# Editing a nanobody against a putative Zn peptidase

The target is a putative Zn peptidase from Eubacteriales, possibly a single domain of it: MKNVIHKSVEFLVKKHKTNNPFEIASAENIIVIEEPLGSINGYYNKFVRQKMIHVNSDLSYSKQLFTCGHELGHAIHHPNANTPFLMNNTFYSINKLERQANMFAAQLLIPADIFIYYEGYSFEHISKAEYIPIELLKLRYEMLTSYYNCL

The starting nanobody, numbered sequentially like the target, is: QVQLVESGGGSVQAGGSLRLSCAASGSVSNILFMGWYRQAPGKQRELVAAIFRNGQILYADFVKGRFTISRDNAKNTVYLQMNSLKPEDTAVYYCKALLLTPDEDGILLSYWGQGTQVTVSS

Co-folded model of the target and the binder:
């Protein structure tokens, strides 16, 4: 799965020349709706063959960006699943589909060289400085420590 | 604690090749990446190439396909094959390892080798 996610992110970024999930979604004919969602960060659904991403408009821009990346992961890898992303989630999940969507967002939005740039700093510091959810930052690090083809 | 020992530097004529080696020892299991940096006289140290534990590779733009980084996991050793060398590649080449300290909210720390001289004459 890590190899599949890495390849799909690489393909989309190359194809559309952007890592912005809002721009990628538009280019992939996925409707993105920004709306108040209360305690839900966002969700992905498909209505009559139309893929849709819903992002809670009450989130900070950085949180909306990572939420859109997470739901884009569902749109690409889980097109028939309905997986609400609750606001009280911390981008940590043991649920397989949610973890895969988080891996997609982390690969898309967190460049590998961030860890080189922030030599001497903790993950808490990086998370605050770069506006990255700390659980996604930890996940990105984990993805860089595992071999692509292991398992 | 990680120790890094570079070898393989030397003098070659322009267009020549060299192969650098960096052997890591000590607490190597937590290394996120190993990489090569270089520093020419009067210049800042700059990244040349790096390999992450998962096999992902980064190259500086100036490499332009002339250098190849590789790794032997059994020996905890990374290599830099440098081909088509130019006089501007003359520098001290340093091996670097980056790791996360073992505590829960650890800090990214680096360890450096002592460097190996590469001299490319025209």
């Amino acid at each position: 799965m890590k190899n599949v996610i890495h390849k799909s992110v690489e393909f989309l970024v190359k194809k559309h020349k952007t890592n912005n999930p809002f721009e990628i979604a538009s280019a992939e004919n996925i409707i993105v709706i920004e709306e108040p969602l209360g305690s839900i960060n966002g969700y992905y659904n498909k209505f009559v063959r139309q893929k849709m991403i819903h992002v809670n408009s009450d989130l900070s821009y950085s949180k909306q960006l990572f939420t859109c990346g997470h739901e884009l992961g569902h749109a690409i890898h889980h097109p028939n699943a309905n997986t609400p992303f609750l606001m009280n989630n911390t981008f940590y999940s043991i649920n397989k589909l949610e973890r895969q969507a988080n891996m997609f967002a982390a690969q898309l939005l967190i460049p590998a060289d961030i860890f080189i740039y922030y030599e001497g700093y903790s993950f808490e510091h990086i998370s605050k400085a770069e506006y990255i959810p700390i659980e996604l930052l930890k996940l990105r690090y984990e993805m860089l420590t595992s071999y692509y083809n292991c398992l | 604690q990680v120790q890094l020992v570079e070898s393989g530097g030397g003098s070659v004529q322009a267009g020549g090749s060299l192969r650098l080696s960096c052997a890591a020892s000590g607490s190597v299991s937590n290394i996120l990446f190993m990489g090569w940096y270089r520093q020419a006289p009067g210049k800042q140290r700059e990244l040349v190439a790096a390999i992450f534990r998962n096999g992902q590779i980064l190259y500086a733009d100036f490499v332009k396909g002339r250098f190849t980084i590789s790794r032997d996991n059994a020996k905890n050793t990374v290599y830099l094959q440098m081909n088509s060398l130019k006089p501007e590649d003359t520098a001290v080449y340093y091996c670097k390892a980056l790791l996360l300290t073992p505590d829960e909210d650890g800090i990214l720390l680096s360890y450096w080798g002592q460097g190996t001289q590469v001299t490319v004459s025209s």

All structures and outcomes here are computed predictions, not laboratory measurements.

## Step 1: D105→N

What happens when D105 in the nanobody's CDR3 becomes an amide?

Predicted affinity falls sharply, and the starting design remains the current lead. D105 only grazes target S122, yet the variant cannot be placed reliably on the target. So faint a contact does not explain the loss, though the negative charge may help shape the loop.

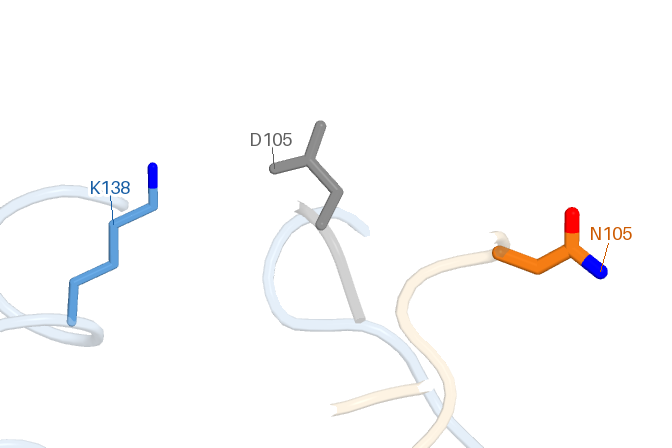
D105→N is overlaid on the earlier design's pose near target K138, with the old side chain gray, the new one orange and target residues blue. Throughout, dashed lines are the polar contacts of just the one model drawn; the text follows the consensus of the predictions, so the two can differ.

## Step 2: S110→T

How does the design fare with an added methyl group at CDR3 position 110?

It ranks lower, so serine stays. S110 lies against target E119 and hydrogen bonds to it, whereas the variant's binding mode is uncertain. Threonine keeps the hydroxyl, which suggests that its branched shape is the difficulty.

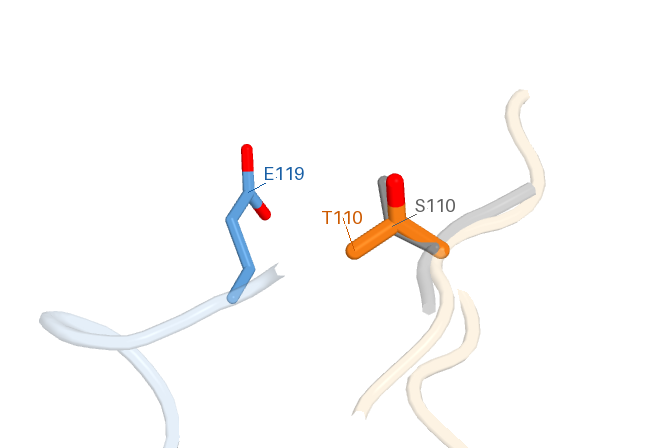
S110→T is shown beside target E119.

## Step 3: N54→H and L108→D

What follows from putting histidine in CDR2 and aspartate in CDR3 together?

The pair is predicted to impair binding severely and is dropped. N54 hydrogen bonds to the backbone of target M143, rests on L144 and bonds with it backbone to backbone. Nanobody L108 touches target F115, while its main chain pairs with G120 and Y121. The variant has no dependable docked structure. A ring might crowd the first site and a charge might suit the second poorly, but this step cannot separate them.

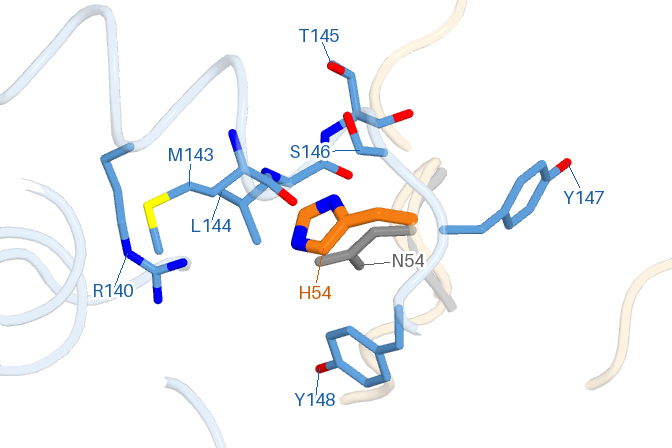
N54→H is overlaid on the earlier design's pose among target R140 and M143 through Y148.

## Step 4: F52→G

What is the effect of removing the side chain of F52 in CDR2?

The design ranks far lower, and F52 is retained. Its ring covers target A112 and L144, and without it no clear complex emerges. Glycine probably leaves this nonpolar patch uncovered and may also loosen the loop.

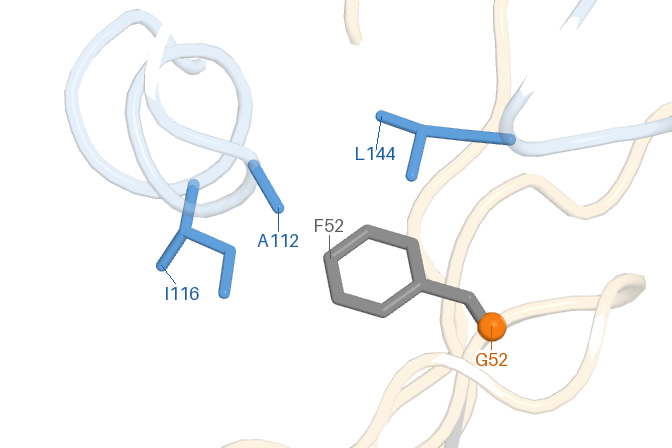
F52→G is shown with target A112, I116 and L144.

## Step 5: N54→Y

How does tyrosine do at CDR2 position 54?

Predicted affinity drops steeply, leaving the current lead unchanged. Asparagine sits close to the target backbone at M143 and L144, while the tyrosine variant finds no convincing placement. A large ring may not fit so near the main chain.

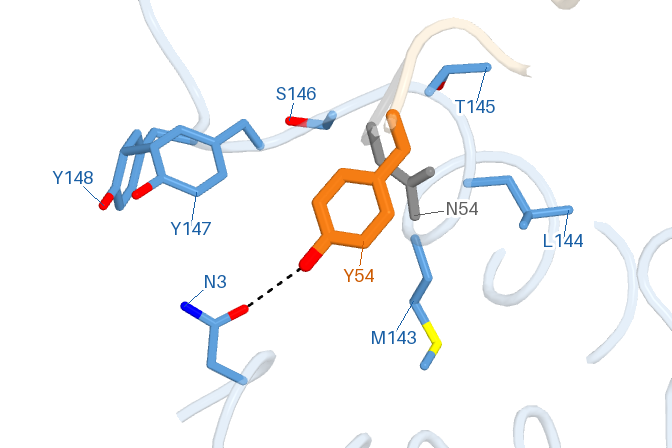
N54→Y is shown with target N3 and M143 through Y148.

## Step 6: L99→W

What does tryptophan do in place of CDR3's L99?

It is predicted to impair binding and is not kept. L99 makes only glancing contact with target Y141, and the variant's position on the target is unresolved. The contacts offer little explanation, although the bulky indole could disturb CDR3 itself.

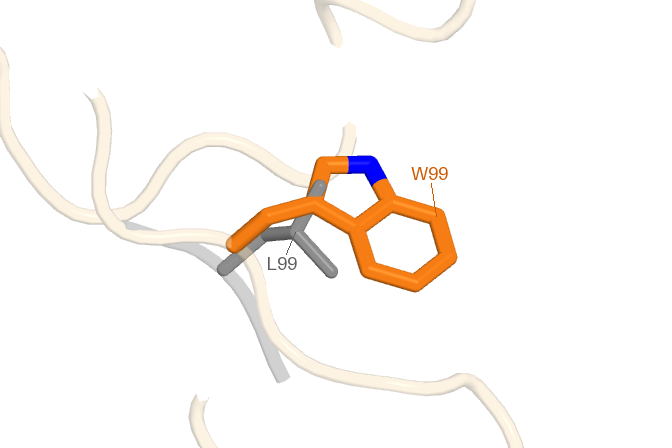
L99→W is shown with no target residue near enough to draw.

## Step 7: L100→V

What comes of shortening the neighbouring CDR3 leucine to valine?

Predicted affinity rises, and this variant becomes the current lead. V100 meets the same target rings as leucine, F123 and Y141. Elsewhere, nanobody G106 gains a backbone hydrogen bond with target F123 and nanobody L108 reaches target Y118, while nanobody I107 loses touch with target G120. The shorter side chain may let the loop settle better while preserving its hydrophobic contact.

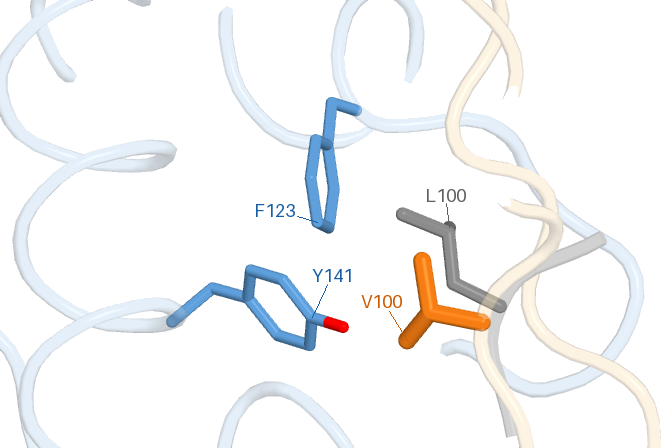
L100→V is shown with target F123 and Y141.

## Step 8: L108→S

How does a small polar residue fare at CDR3 position 108?

The variant ranks far below the current lead and is discarded. L108 now lies against target F115, Y118 and E119, with its backbone bonded to G120 and Y121. Serine could in principle make the same backbone bonds, yet no reliable complex is predicted. That points to a need for a nonpolar side chain against the aromatic rings.

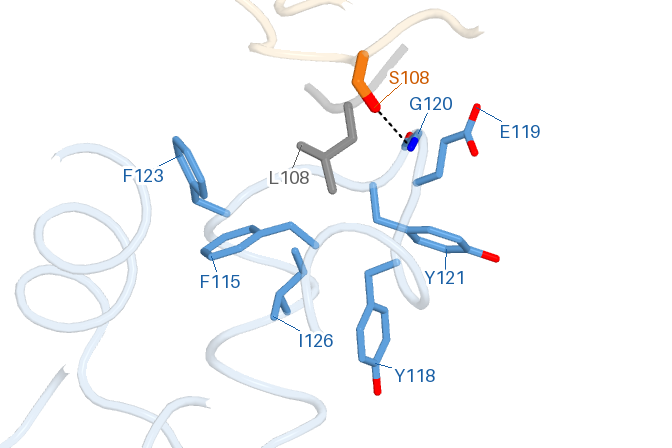
L108→S is shown with target F115, Y118 through Y121, F123 and I126.

## Step 9: L108→V and S110→A

What happens when these CDR3 positions take valine and alanine together?

Predicted affinity is about the same, and neither edit is carried forward. V108 preserves leucine's contacts and backbone bonds. A110 still touches target E119 but lacks serine's hydrogen bond. Nanobody L98 picks up target I116, and nanobody I107 regains target G120. A smaller hydrophobe at 108 seems tolerable and the hydroxyl at 110 dispensable, though opposing effects could be cancelling.

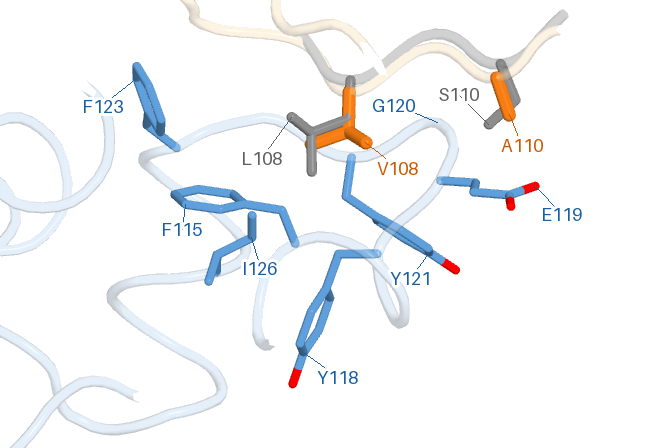
L108→V and S110→A are shown with target F115, Y118 through Y121, F123 and I126.

## Step 10: F52→I and R53→N

What results from placing isoleucine and asparagine side by side in CDR2?

Together they are predicted to impair binding greatly, so both are rejected. In the current lead, F52 covers target A112 and L144, and R53 leans on target T145. The variant's docking is uncertain. Isoleucine lacks the ring's broad face and asparagine lacks arginine's reach and charge, so either could be responsible.

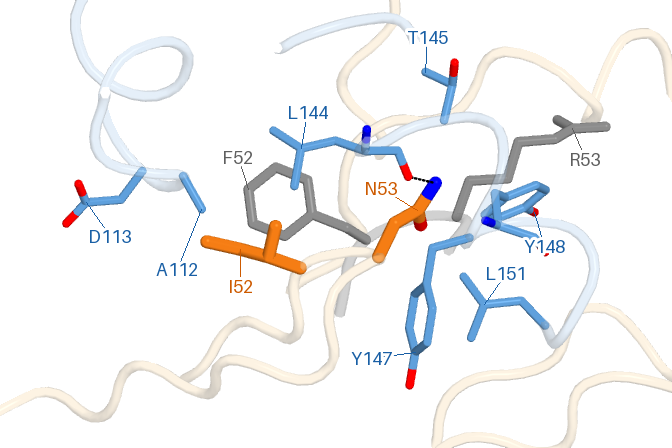
F52→I and R53→N are shown with target residues including A112, L144 and T145.

## Step 11: N54→H

What does histidine at CDR2 position 54 do on its own?

Predicted affinity falls a long way, and the current lead stands. N54 bonds to the backbone of target M143 and L144 and now touches S146 as well. Histidine can also form hydrogen bonds, but its variant has no trustworthy placement, suggesting a problem of shape. This edit could account for the loss in step 3, which therefore says little about aspartate at 108.

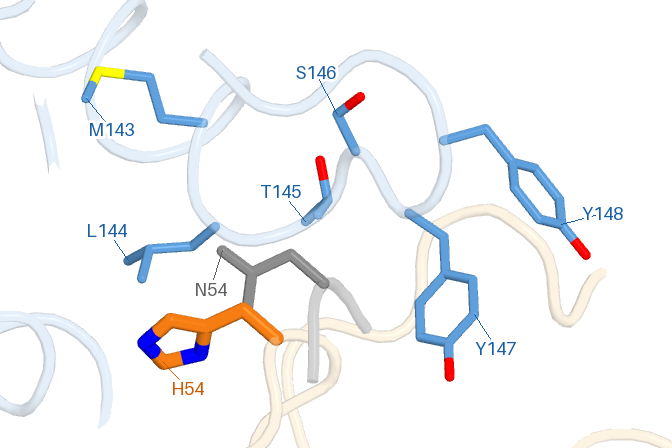
N54→H is shown with target M143 through Y148.

## Step 12: N54→F

How does a purely nonpolar ring compare at the same position?

It ranks far lower and is set aside. Asparagine's close fit against target M143, L144 and S146 gives way to an ill-defined complex. Histidine, tyrosine and phenylalanine differ in polarity but share the outcome, so bulk or backbone geometry is the likelier cause.

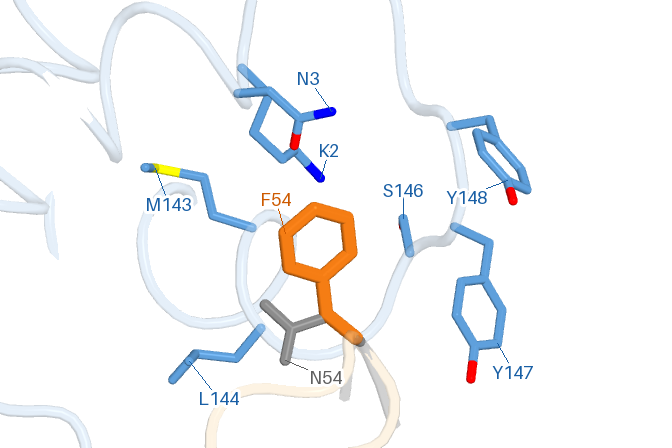
N54→F is shown with target residues including M143, L144 and S146.

## Step 13: N54→G

What if position 54 has no side chain at all?

The edit is predicted to improve binding and joins the current lead. G54 keeps the backbone hydrogen bond with target L144 but gives up the bond to M143 and the packing against L144 and S146. Nanobody Q56 comes into contact with target L144 as nanobody L32 leaves it.

Asparagine's side-chain contacts thus appear dispensable. Glycine needs little room and, like asparagine, readily adopts turn conformations that are costly for most residues. Either property could explain the pattern at this position.

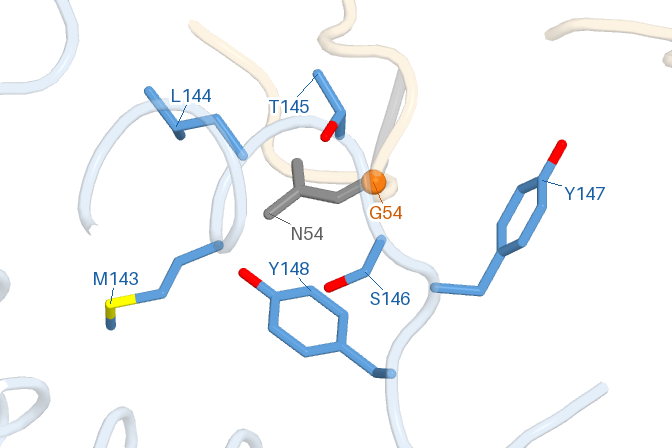
N54→G is shown with target M143 through Y148.

## Step 14: Q56→E and G106→L

What is the result of a glutamate in CDR2 combined with a leucine in CDR3?

The pair ranks higher, and both edits enter the current lead. E56 keeps glutamine's contact with target L144 and adds a salt bridge to R140. L106 retains glycine's backbone bond with target F123, and its new side chain lies against F123 and K138.

Nanobody R53 also gains a hydrogen bond to the backbone of target T145. Nanobody L108 reaches target F123, while nanobody D105 loses a backbone bond to that residue. Charge pairing and added nonpolar contact are both plausible contributors, but neither edit is tested alone.

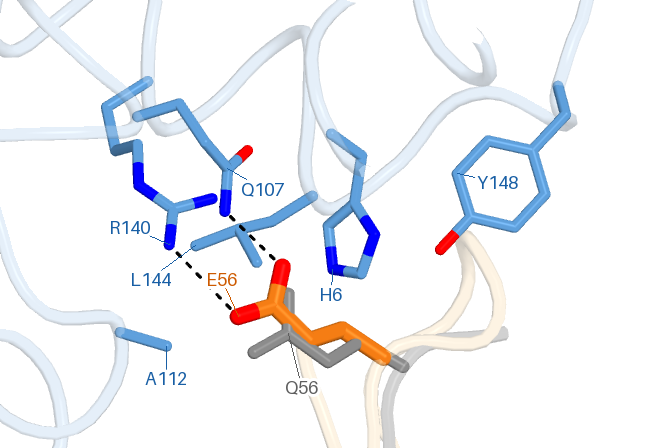
Q56→E is shown with target residues including R140 and L144.

## Step 15: F33→A and S110→G

How does the design respond to trimming both F33 in CDR1 and S110 in CDR3?

Predicted affinity rises, and both edits are kept. F33 rests on target I116, whereas A33 makes no lasting target contact. Nanobody F52 and L98 now reach I116 instead, and nanobody L58 meets target A112. G110 hydrogen bonds to target E119 through its backbone, replacing serine's bond and packing. Removing bulk may let neighbouring residues close in on the target, though the gain cannot be assigned to either edit.

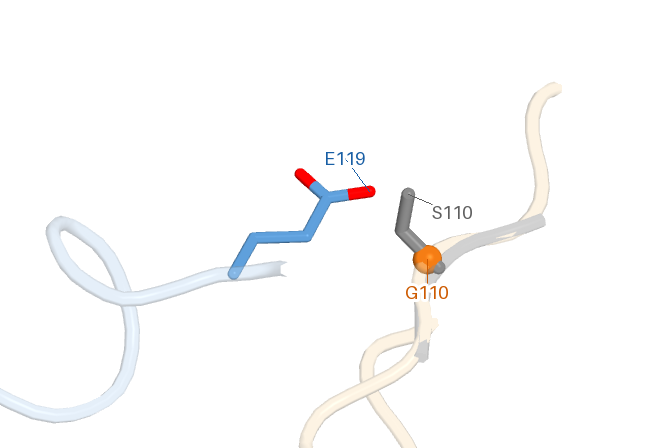
S110→G is shown beside target E119.

## The resulting design

The best design overall carries F33→A, N54→G, Q56→E, L100→V, G106→L and S110→G. It ranks far above the start, and its interface is predicted with confidence.

Its sequence is: QVQLVESGGGSVQAGGSLRLSCAASGSVSNILAMGWYRQAPGKQRELVAAIFRGGEILYADFVKGRFTISRDNAKNTVYLQMNSLKPEDTAVYYCKALLVTPDEDLILLGYWGQGTQVTVSS

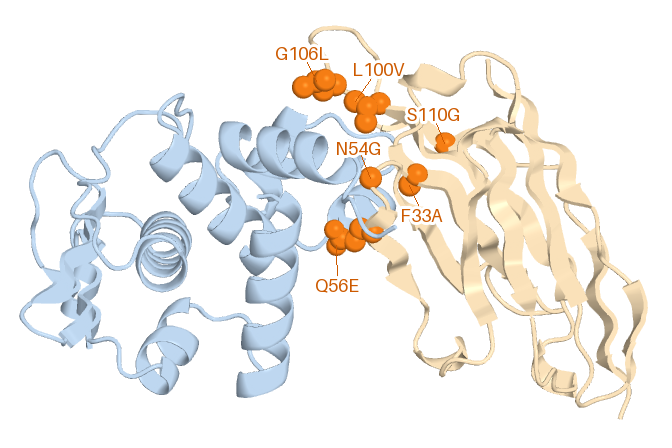
The whole final complex is shown with the target pale blue, the nanobody pale orange and side chains that differ from the start as orange spheres.

## What this target wants from a binder

The predictions favor hydrophobic side chains over the target's nonpolar helical surface. Nanobody F52 covers target A112, I116 and L144, with L58 alongside at A112. Nanobody L32, L98, V100, L106 and L108 share the patch formed by target F115, I116, Y118, F123 and Y141. Valine is preferred to leucine at 100, and appears acceptable at 108 when paired with A110.

Backbone hydrogen bonds join nanobody 54 to target L144, 106 to F123, 108 to G120 and Y121, and 110 to E119. The best design has glycine at 54 and 110, and a small residue at 33. Its salt bridges pair nanobody E56 with target R140 and nanobody K96 with target E119, although neither is tested in isolation.

The predictions disfavor aromatic rings at nanobody position 54, glycine at 52, the I52 and N53 combination, serine at 108 and threonine at 110. They also argue against tryptophan at 99 and asparagine at 105, even though the original residues there scarcely meet the target in the starting design.